The target was a bacterial transmembrane anchor protein, or possibly one domain of it. Its binding site lay mostly along beta strands and mixed charged, polar and hydrophobic side chains. The binder was an antibody Fv. All structures and binding effects described here came from computation, not experiment.

Target sequence: MKSDEVTVTLKPGEASEIKLEMLDKATVSYEWATDGVPVNHDTHGEPYNGPKGYYHSYSKAKQVKGDKGEFTAIFDGTHGWFWRNRSNRDVTITLKTKGEYLSVKRVI

Starting Fv: VH: QVQLVESGGGVVQPGRSLRLSCAASGFTFSEDSMHWVRQAPGKGLEWVAIIISYGGFTYYADSVKGRFTISRDNSKNTLHLQMNSLRAEDTAIYYCARRAPPTSSSGGSKYNEVWGQGTTVTVSS VL: QSVLTQPPSVSEAPRQRVTISCSGSSSNIGFLLVNWYQQFPGKAPKLLIYYDDRRPSGVSDRFSGSKSGTSASLAISGLQSEDEAYYYCAAFDLSRRIMVFGGGTKLTVL

Folding the sequences together gives this model.
Amino acid sequence: MKSDEVTVTLKPGEASEIKLEMLDKATVSYEWATDGVPVNHDTHGEPYNGPKGYYHSYSKAKQVKGDKGEFTAIFDGTHGWFWRNRSNRDVTITLKTKGEYLSVKRVI
Amino acid sequence: QVQLVESGGGVVQPGRSLRLSCAASGFTFSEDSMHWVRQAPGKGLEWVAIIISYGGFTYYADSVKGRFTISRDNSKNTLHLQMNSLRAEDTAIYYCARRAPPTSSSGGSKYNEVWGQGTTVTVSS
Amino acid sequence: QSVLTQPPSVSEAPRQRVTISCSGSSSNIGFLLVNWYQQFPGKAPKLLIYYDDRRPSGVSDRFSGSKSGTSASLAISGLQSEDEAYYYCAAFDLSRRIMVFGGGTKLTVL
């Protein structure tokens, strides 16, 4: 059982991704919020040994300032949050995670 | 409109079996997690069984493990609960419930949870 | 004996505020999200609060949820006679691998 808080800053047009290493059936809760600037997001998973380009989306939205939820991993893999800043301002995102994961990876 | 209708309840003797059904309409059945929840007369709520749509995982309360089986038939939009080796303590109203994940396609769909009206199971000798 | 502990009953006068507590553990409330349900006699439960503090469409802002550590709380302000019901907390439990309910709290409006 782990708990983490991660902060990411995106310039206009930038995207970033934070991933958790999770085994199949592991469960996590999360909450993230921006500093008031909306972003596009996709909460998704990629299996360690799956087809190239395959992923599963747990939740996604455009032009939102935060999201809160809970998901159960459907395979061994990396499961996390993709954000893209389509605005003309910098945005800072704070992500909090709690649950059954092995590690946190930042993907640039 | 989302609707869930349970059926298959009745009066049975201990040790017998019943199969409950939950007919679903108004949503994409294969993408939702489905649940069975029961309530014994004058008592609180108890989660009985869960089937998670996107993983196919099934979970059971300890009180029913090995006796009850949750299943779904996506072609008929039907959820089932096979109840074997019934006991007096299984007497309850059985509800099916849908728990949809939040959706956020361009309209900003929100977290939704829908319950049926329940079907009554009485186990008595 | 339920996994989540709630008081069996609470009561308060109209237009006042009441809170209903829900005590759990790190295997449920501490790491995972809390839902609250309202149930009138003879009716199916209704989702009142999800993900600790979020309200579904159509639920009055008189209802609010909060969480601290392994405990959650439902607050109801501006009490009305229509609020008399049973209230249940629920959360996924990691050790049992299923959602668990509290024992339920009967609210009486005096």
């Amino acid at each position: 059982m782990k708990s983490d808080e991660v902060t990411v800053t995106l310039k206009p047009g930038e995207a970033s991704e934070i991933k958790l290493e999770m085994l199949d059936k592991a469960t996590v809760s999360y909450e993230w919020a921006t500093d008031g600037v909306p972003v596009n997001h996709d909460t998704h998973g990629e299996p360690y040994n799956g087809p190239k380009g395959y992923y599963h989306s747990y939740s996604k939205a455009k032009q939102v300032k935060g999201d809160k939820g809970e998901f159960t991993a459907i395979f061994d893999g990396t499961h996390g949050w993709f954000w893209r800043n389509r605005s003309n301002r910098d945005v800072t995102i704070t992500l909090k995670t709690k649950g059954e994961y092995l590690s946190v990876k930042r993907v640039i | 409109q989302v609707q869930l209708v349970e059926s298959g309840g009745g009066v049975v003797q201990p040790g017998r079996s019943l199969r409950l059904s939950c007919a679903a309409s108004g949503f994409t059945f294969s993408e939702d997690s489905m649940h069975w929840v029961r309530q014994a007369p004058g008592k609180g709520l108890e989660w009985v069984a869960i089937i998670i749509s996107y993983g196919g995982f099934t979970y059971y309360a300890d009180s029913v493990k090995g006796r009850f089986t949750i299943s779904r038939d996506n072609s008929k939009n039907t959820l089932h609960l096979q109840m074997n080796s019934l006991r007096a303590e299984d007497t309850a109203i059985y509800y099916c419930a849908r728990r949809a994940p939040p959706t956020s396609s361009s309209g900003g769909s929100k977290y939704n949870e829908v319950w049926g009206q329940g079907t009554t199971v009485t186990v008595s000798s | 004996q339920s996994v989540l502990t709630q008081p069996p009953s609470v009561s308060e006068a109209p237009r006042q505020r009441v809170t209903i507590s829900c005590s759990g553990s790190s295997s449920n409330i501490g790491f995972l999200l809390v839902n609250w349900y309202q149930q009138f006699p003879g009716k199916a439960p209704k989702l009142l609060i999800y993900y600790d503090d979020r309200r579904p469409s159509g639920v009055s802002d008189r209802f609010s949820g909060s969480k601290s550590g392994t405990s959650a709380s439902l607050a109801i302000s501006g009490l009305q006679s229509e609020d008399e019901a049973y209230y249940y907390c629920a959360a996924f439990d990691l050790s049992r691998r299923i959602m668990v309910f509290g024992g339920g709290t009967k609210l009486t409006v005096l």

Numbering is sequential along each chain and follows no antibody scheme. Binder residues are marked VH or VL, and unmarked residues belong to the target.

In the starting model, VL supplied most of the interface. In CDR-L1, VL F31 lay against M1, K2 and K98, VL L32 against T27 and E70, and VL L33 against S29, G69 and E70. CDR-L2 surrounded K68, while CDR-L3 reached M1, K25 and E100. Across the site, VH Y54 and VH F57 met at I74. Each candidate was built on, and compared with, the reference: the best design up to that point, initially the starting Fv.

## Candidate 1

VH S104D + VH S105N + VL L32V ranked far worse. The Fv adopted a different pose, in which the shorter VL V32 lay against L102, away from the leucine's partners T27 and E70. The two VH serines had only grazed the region around K60, and their replacements found little to hold. Lost leucine packing may have contributed, but the mutations were not separated.

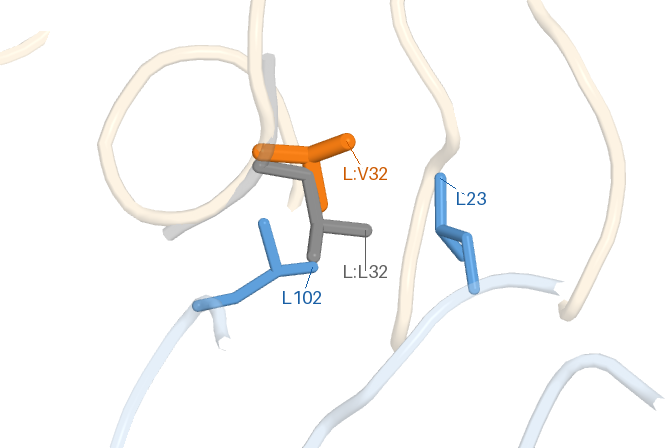
VL L32V near target L23 and L102, with the old binder laid onto the new pose; close-ups show the old side chain in gray, the new one in orange and target residues in blue. Dashes in these pictures mark polar contacts in a single prediction; the discussion ignores those that don't recur across predictions.

## Candidate 2

With VH Y54L + VL L32N + VL Y51Q, the design ranked far worse, and no reliable pose emerged. VH Y54 had covered H56, Y58 and I74 and hydrogen-bonded to the T72 backbone, while VL Y51 had rested on K68 and G69. Removing both rings and making VL L32 polar probably stripped packing surface from both sides of the site.

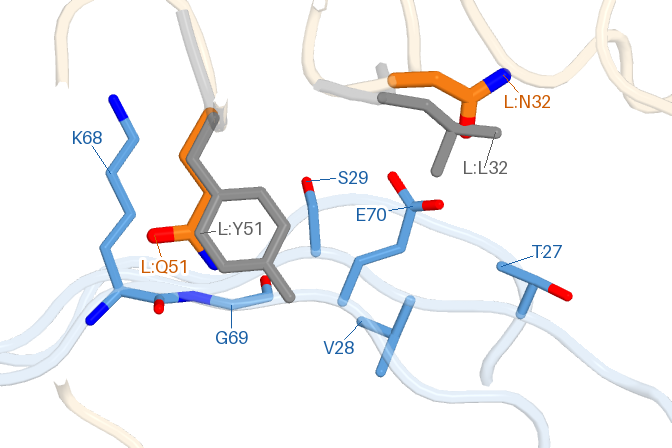
VL L32N + VL Y51Q laid onto the earlier design's pose, with target T27 to S29 and K68 to E70.

## Candidate 3

VH S104Y + VL Y51H + VL D52E ranked worse. VL H51 hydrogen-bonded to the K68 backbone but lacked the tyrosine's packing. VL E52 kept the salt bridge to K68 without the aspartate's close fit, and VH Y104 only brushed A61. Elsewhere, VL F92 gained contact with T27, but VL R54 lost its bridge to E31 and VL K67 came near the like-charged K98. Polar bonds to K68 apparently could not make up for a looser fit.

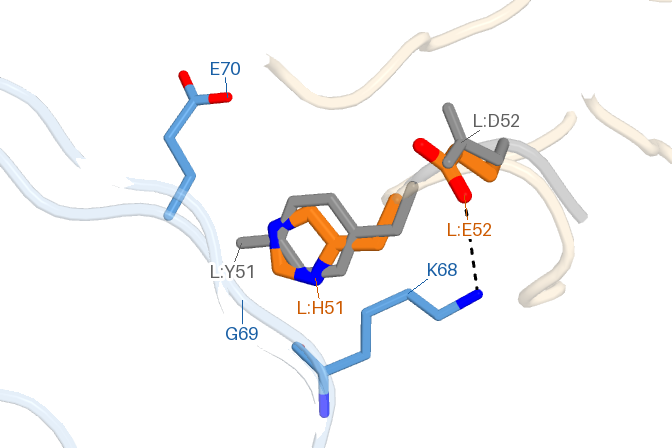
VL Y51H + VL D52E beside target K68, G69 and E70.

## Candidate 4

The combination VH G55D + VL L33F + VL L94P ranked far worse. Its placement was too uncertain to read new contacts. VL L33 had sat against S29, G69 and E70, with its backbone bonded to E70, and a phenyl ring may have crowded that spot. Proline could also have distorted CDR-L3 near M1 and E100, and aspartate put a charge near hydrophobic I74.

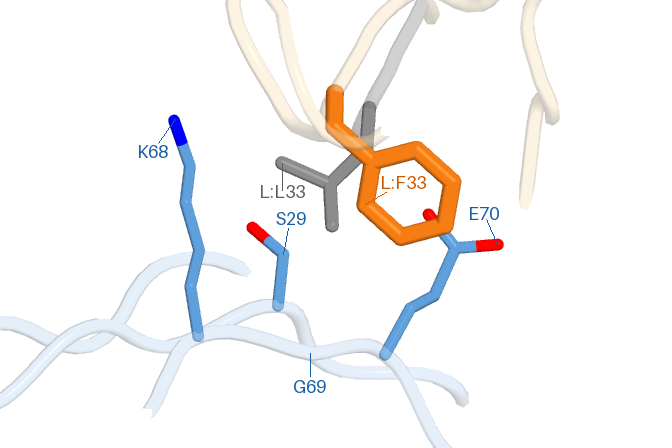
VL L33F laid onto the earlier design's pose, with target S29, K68, G69 and E70.

## Candidate 5

VH Y54F + VL L32K + VL R54G ranked far worse. The pose changed, leaving VH F54 against I74 and F75, without the tyrosine's hydrogen bond to T72. Neither VL K32 nor VL G54 held a lasting contact, so the packing at T27 and E70 and the salt bridge to E31 were gone. With several anchors altered, the missing hydroxyl could not be singled out.

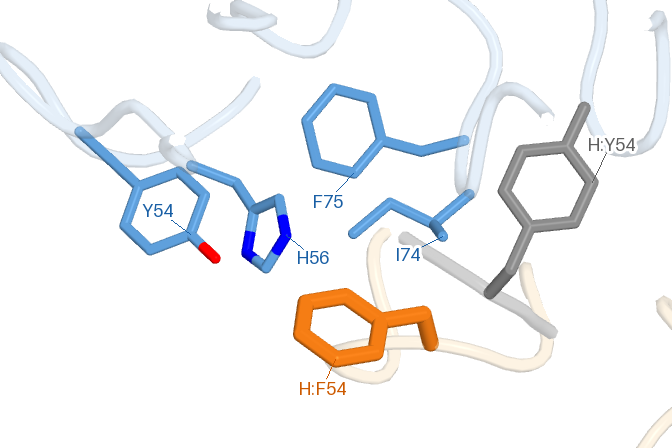
VH Y54F with target Y54, H56, I74 and F75, the old binder laid onto the new pose.

## Candidate 6

Combining VH Y54S + VL F92L + VL L94I gave a candidate that ranked far worse and could not be placed with confidence. Serine was presumably too small to span H56, Y58 and I74. The VL mutations looked milder, since VL F92 had only skimmed T27 and E70 and isoleucine kept a hydrophobic group for M1, but their share was unknown.

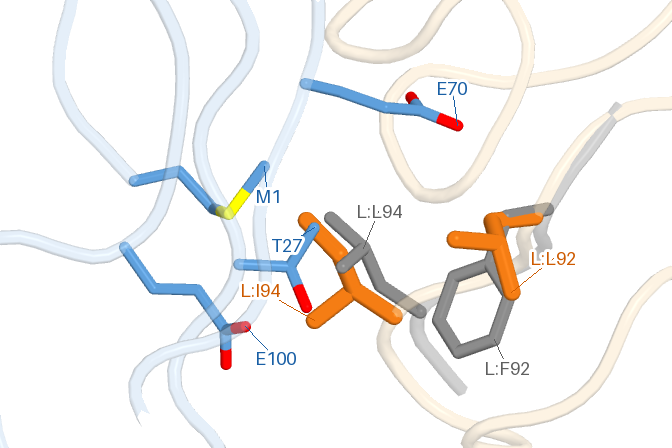
VL L94I + VL F92L with target M1, T27, E70 and E100.

## Candidate 7

On its own, VL L94F ranked worse. The ring kept the leucine's contacts with M1 and E100 and extended to T27. However, VL L32 lost T27, and VL R54 lost its bridge to E31. The larger side chain seemed to gain its contact at a neighbor's expense, unsettling the rest of VL.

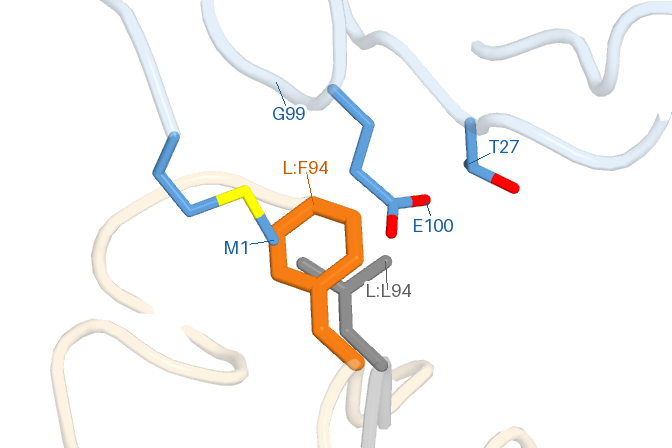
VL L94F among target M1, T27, G99 and E100.

## Candidate 8

The single mutation VL L32I ranked far worse, with no dependable binding pose. Isoleucine matches leucine in size and hydrophobicity but branches closer to the backbone. The result suggested that this position needed leucine's particular shape, either to fit against T27 and E70 or to support CDR-L1.

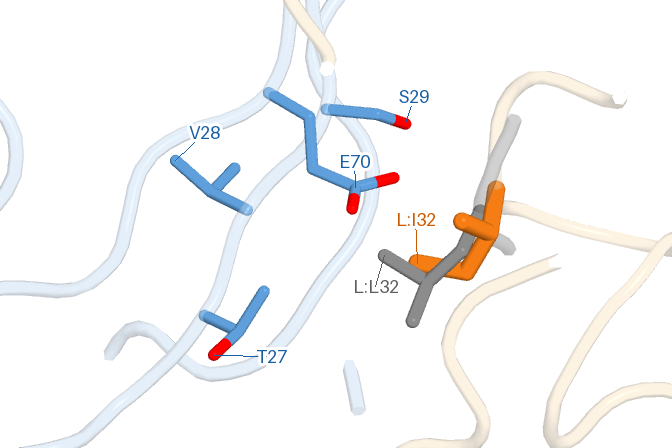
VL L32I laid onto the earlier design's pose, with target T27, V28, S29 and E70.

## Candidate 9

VH S106G ranked about level with the reference and was not kept. Neither serine nor glycine made a persistent contact, so this part of CDR-H3 apparently had little bearing on the starting interface.

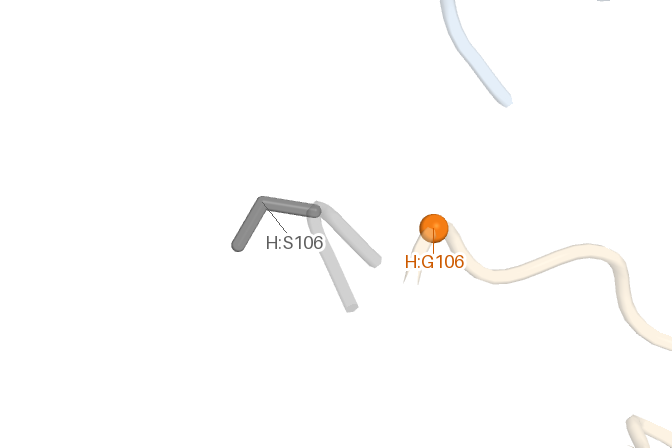
VH S106G with the old binder laid onto the new pose and no target residue close enough to draw.

## Candidate 10

VH S104D + VL D52E + VL F92S ranked worse. VH D104 remained at the fringe near A61, and VL S92 gained a hydrogen bond to E70. As in candidate 3, VL E52 bridged to K68 but no longer nestled against it, hinting that the shorter aspartate fitted better.

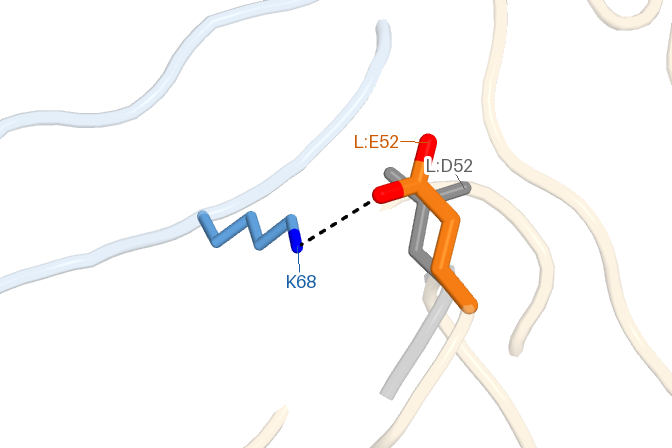
VL D52E beside target K68.

## Candidate 11

VH D32Y + VH Y59P + VH T103G ranked better and became the reference. The pose shifted, and CDR-H3 joined the interface. VH T103 had made no stable contact, whereas VH G103 lay lightly against Y30, S59 and D67 to G69. Its neighbors formed new hydrogen bonds: VH P102 backbone to backbone with E70, and VH S104 through its backbone with D67 and K68.

Glycine's small size and flexibility plausibly let the loop approach the target's main chain. VH Y32 and VH P59 held no contact themselves, though indirect effects remained possible. VH F57 let go of I74.

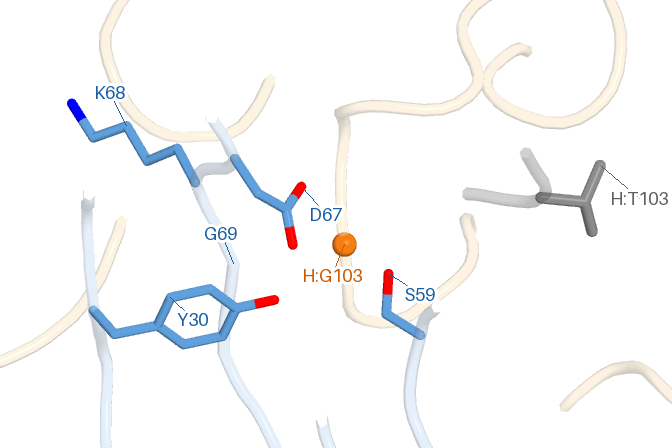
VH T103G with target Y30, S59, D67, K68 and G69, the old binder laid onto the new pose.

## Candidate 12

Against the new reference, VH F57I + VL L32R + VL R54Y ranked far worse. VL R32 hydrogen-bonded to T27 and formed a salt bridge with E70, but gave up the leucine's packing against T27. VH I57 kept T72 and lost K25, while VL Y54 stayed against K68 but had no charge to offer E31. The new polar bonds evidently did not offset the combined losses.

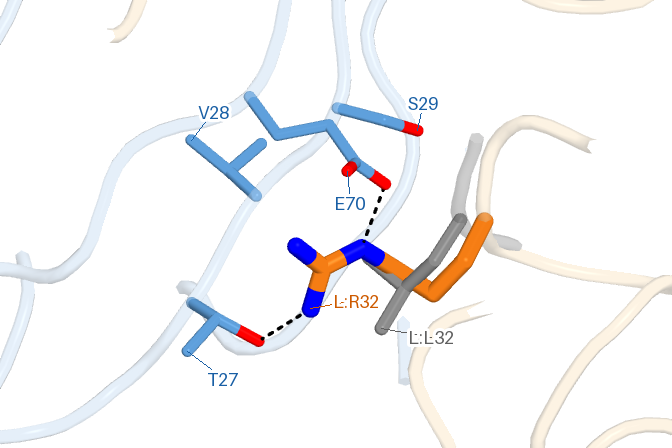
VL L32R with target T27, V28, S29 and E70.

## Candidate 13

VH G55N + VL Y51F + VL R54F ranked worse. VL F51 preserved the tyrosine's contacts with K68 and G69, including the hydrogen bond made by its backbone, and VH N55 settled against I74. The visible costs were the bridge to E31, which VL F54 could not form, and the contact between VH F57 and T72. Either loss could have mattered.

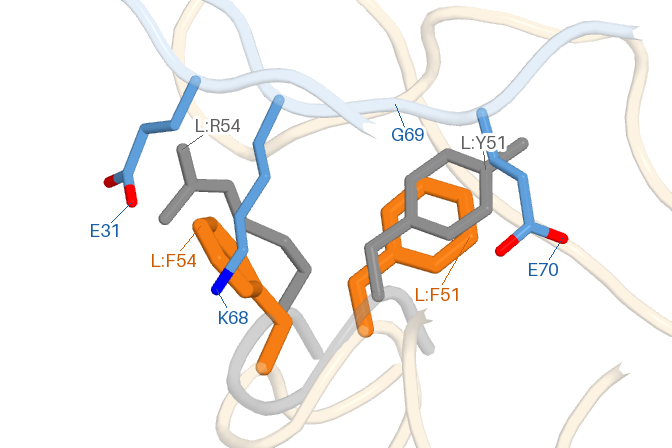
VL Y51F + VL R54F with target E31, K68, G69 and E70.

## Candidate 14

Introducing VH I52E + VH G103T + VL L94D made the design rank far worse, and its pose was unresolved. Threonine restored bulk where CDR-H3 now approached the target. Aspartate replaced a leucine lying against M1, T27 and E100, probably trading packing for repulsion from E100. VH I52 had made only glancing contact with T72.

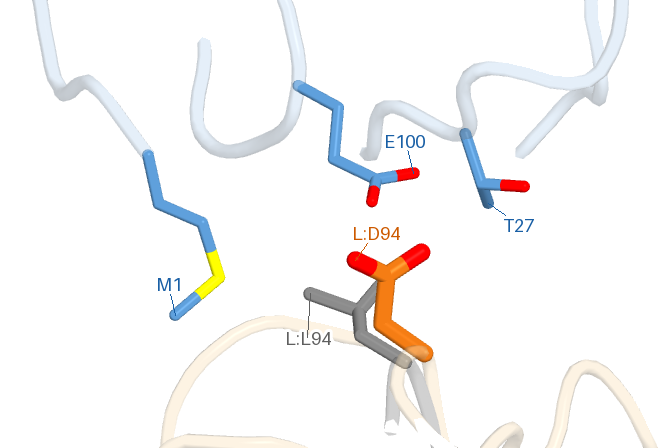
VL L94D laid onto the earlier design's pose, with target M1, T27 and E100.

## Candidate 15

VH I52E + VH G107T + VL F92R ranked better, and all three mutations were carried forward. VL F92 had rested against T27, whereas VL R92 formed a salt bridge with E70, supplying a positive partner while leaving VL L32 in place. That was the likeliest source of the gain, although it was not isolated. VH E52 still only grazed T72, and VH T107 stayed off the target. VH I52E was therefore tolerable here, which pointed suspicion at the other mutations in candidate 14.

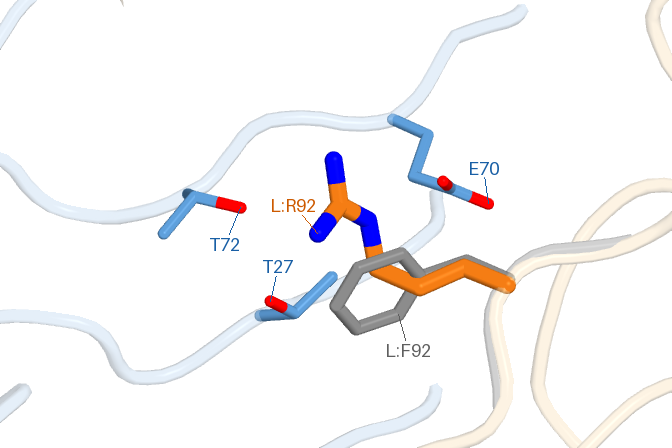
VL F92R with target T27, E70 and T72.

## Candidate 16

VH S106G, applied to this reference, ranked better and was kept. The serine had by now been brushing S59 and K60, and glycine gave up that touch. VH S104 gained packing against K68, while VH P102 lost Y58. The mutation had been neutral in candidate 9, so added flexibility may have helped only once CDR-H3 was engaged.

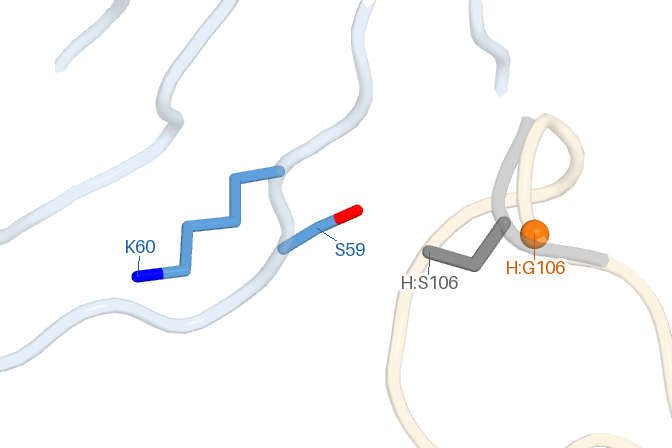
VH S106G near target S59 and K60.

## Candidate 17

The reversions VH E52I + VH G103T + VL R92F ranked far worse. VL F92 kept T27 but lost the bridge to E70, and VH I52 made no lasting contact. VH T103 gained contact with S59 and a hydrogen bond to D67, and VH Y54 regained Y58. However, VH P102 lost its bond to S59 and its packing against F71, and VH S105 lost its bond to H41. As inferred for candidate 14, a side chain at VH position 103 seemed to disturb the loop, though it was not tested alone.

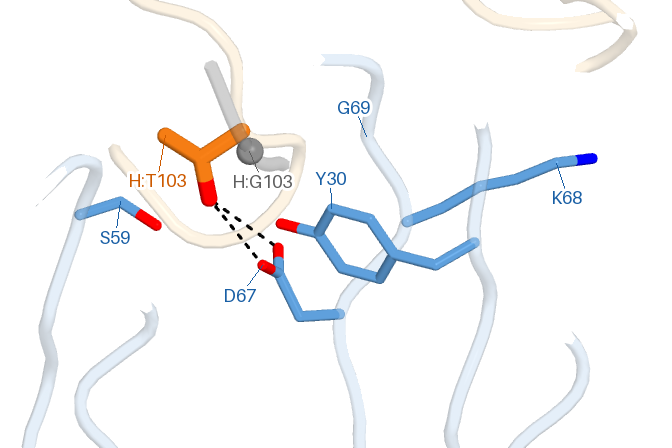
VH G103T with target Y30, S59, D67, K68 and G69.

## The final design

Candidate 16 was the best overall, ranking far better than the starting Fv with a confidently predicted interface. It carried VH D32Y + VH I52E + VH Y59P + VH T103G + VH S106G + VH G107T + VL F92R.

Final Fv: VH: QVQLVESGGGVVQPGRSLRLSCAASGFTFSEYSMHWVRQAPGKGLEWVAIIESYGGFTPYADSVKGRFTISRDNSKNTLHLQMNSLRAEDTAIYYCARRAPPGSSGTGSKYNEVWGQGTTVTVSS VL: QSVLTQPPSVSEAPRQRVTISCSGSSSNIGFLLVNWYQQFPGKAPKLLIYYDDRRPSGVSDRFSGSKSGTSASLAISGLQSEDEAYYYCAARDLSRRIMVFGGGTKLTVL

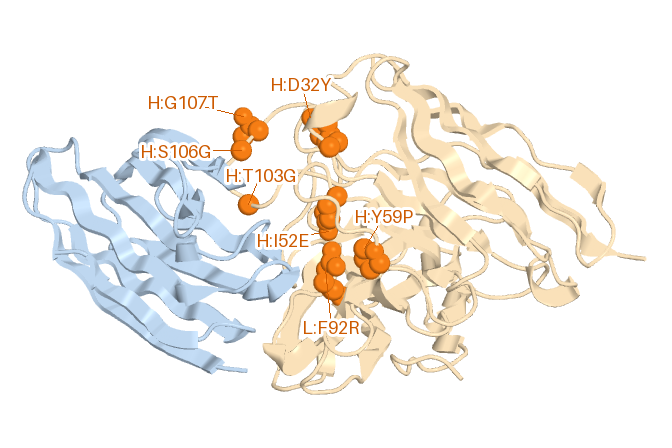
The final complex, with the target in pale blue, the binder in pale orange and side chains that differ from the start as orange spheres.

## What the target wants

The predictions favored a binder that gripped the stretch from D67 to E70 with both chains. From VL, that meant an aromatic ring at position 51 and acidic D52 and D53 around K68, with R54 reaching E31 and R92 paired with E70. From VH, it meant a flexible CDR-H3 with G103 and G106. In that loop, VH P102 met S59 and F71, VH S104 bonded to D67 and K68, and VH S105 bonded to H41 and D67.

Around this core, the models favored closely fitted hydrophobic side chains: VL L32 against T27 and E70, VL L33 over S29 and G69, and VL F31 and VL L94 at M1. VL R97 supplied a positive charge for E100. VH Y54 covered H56 and I74, and VH F57 covered K25 and T72.

The clearest things to avoid were isoleucine at VL position 32 and phenylalanine at VL position 94, each tested alone. Other replacements of those leucines, of VH Y54 or of VL R54 also ranked worse, as did VL D52E and VH G103T, but only in combinations. Overall, the predictions favored additions that left the existing packing and salt bridges intact.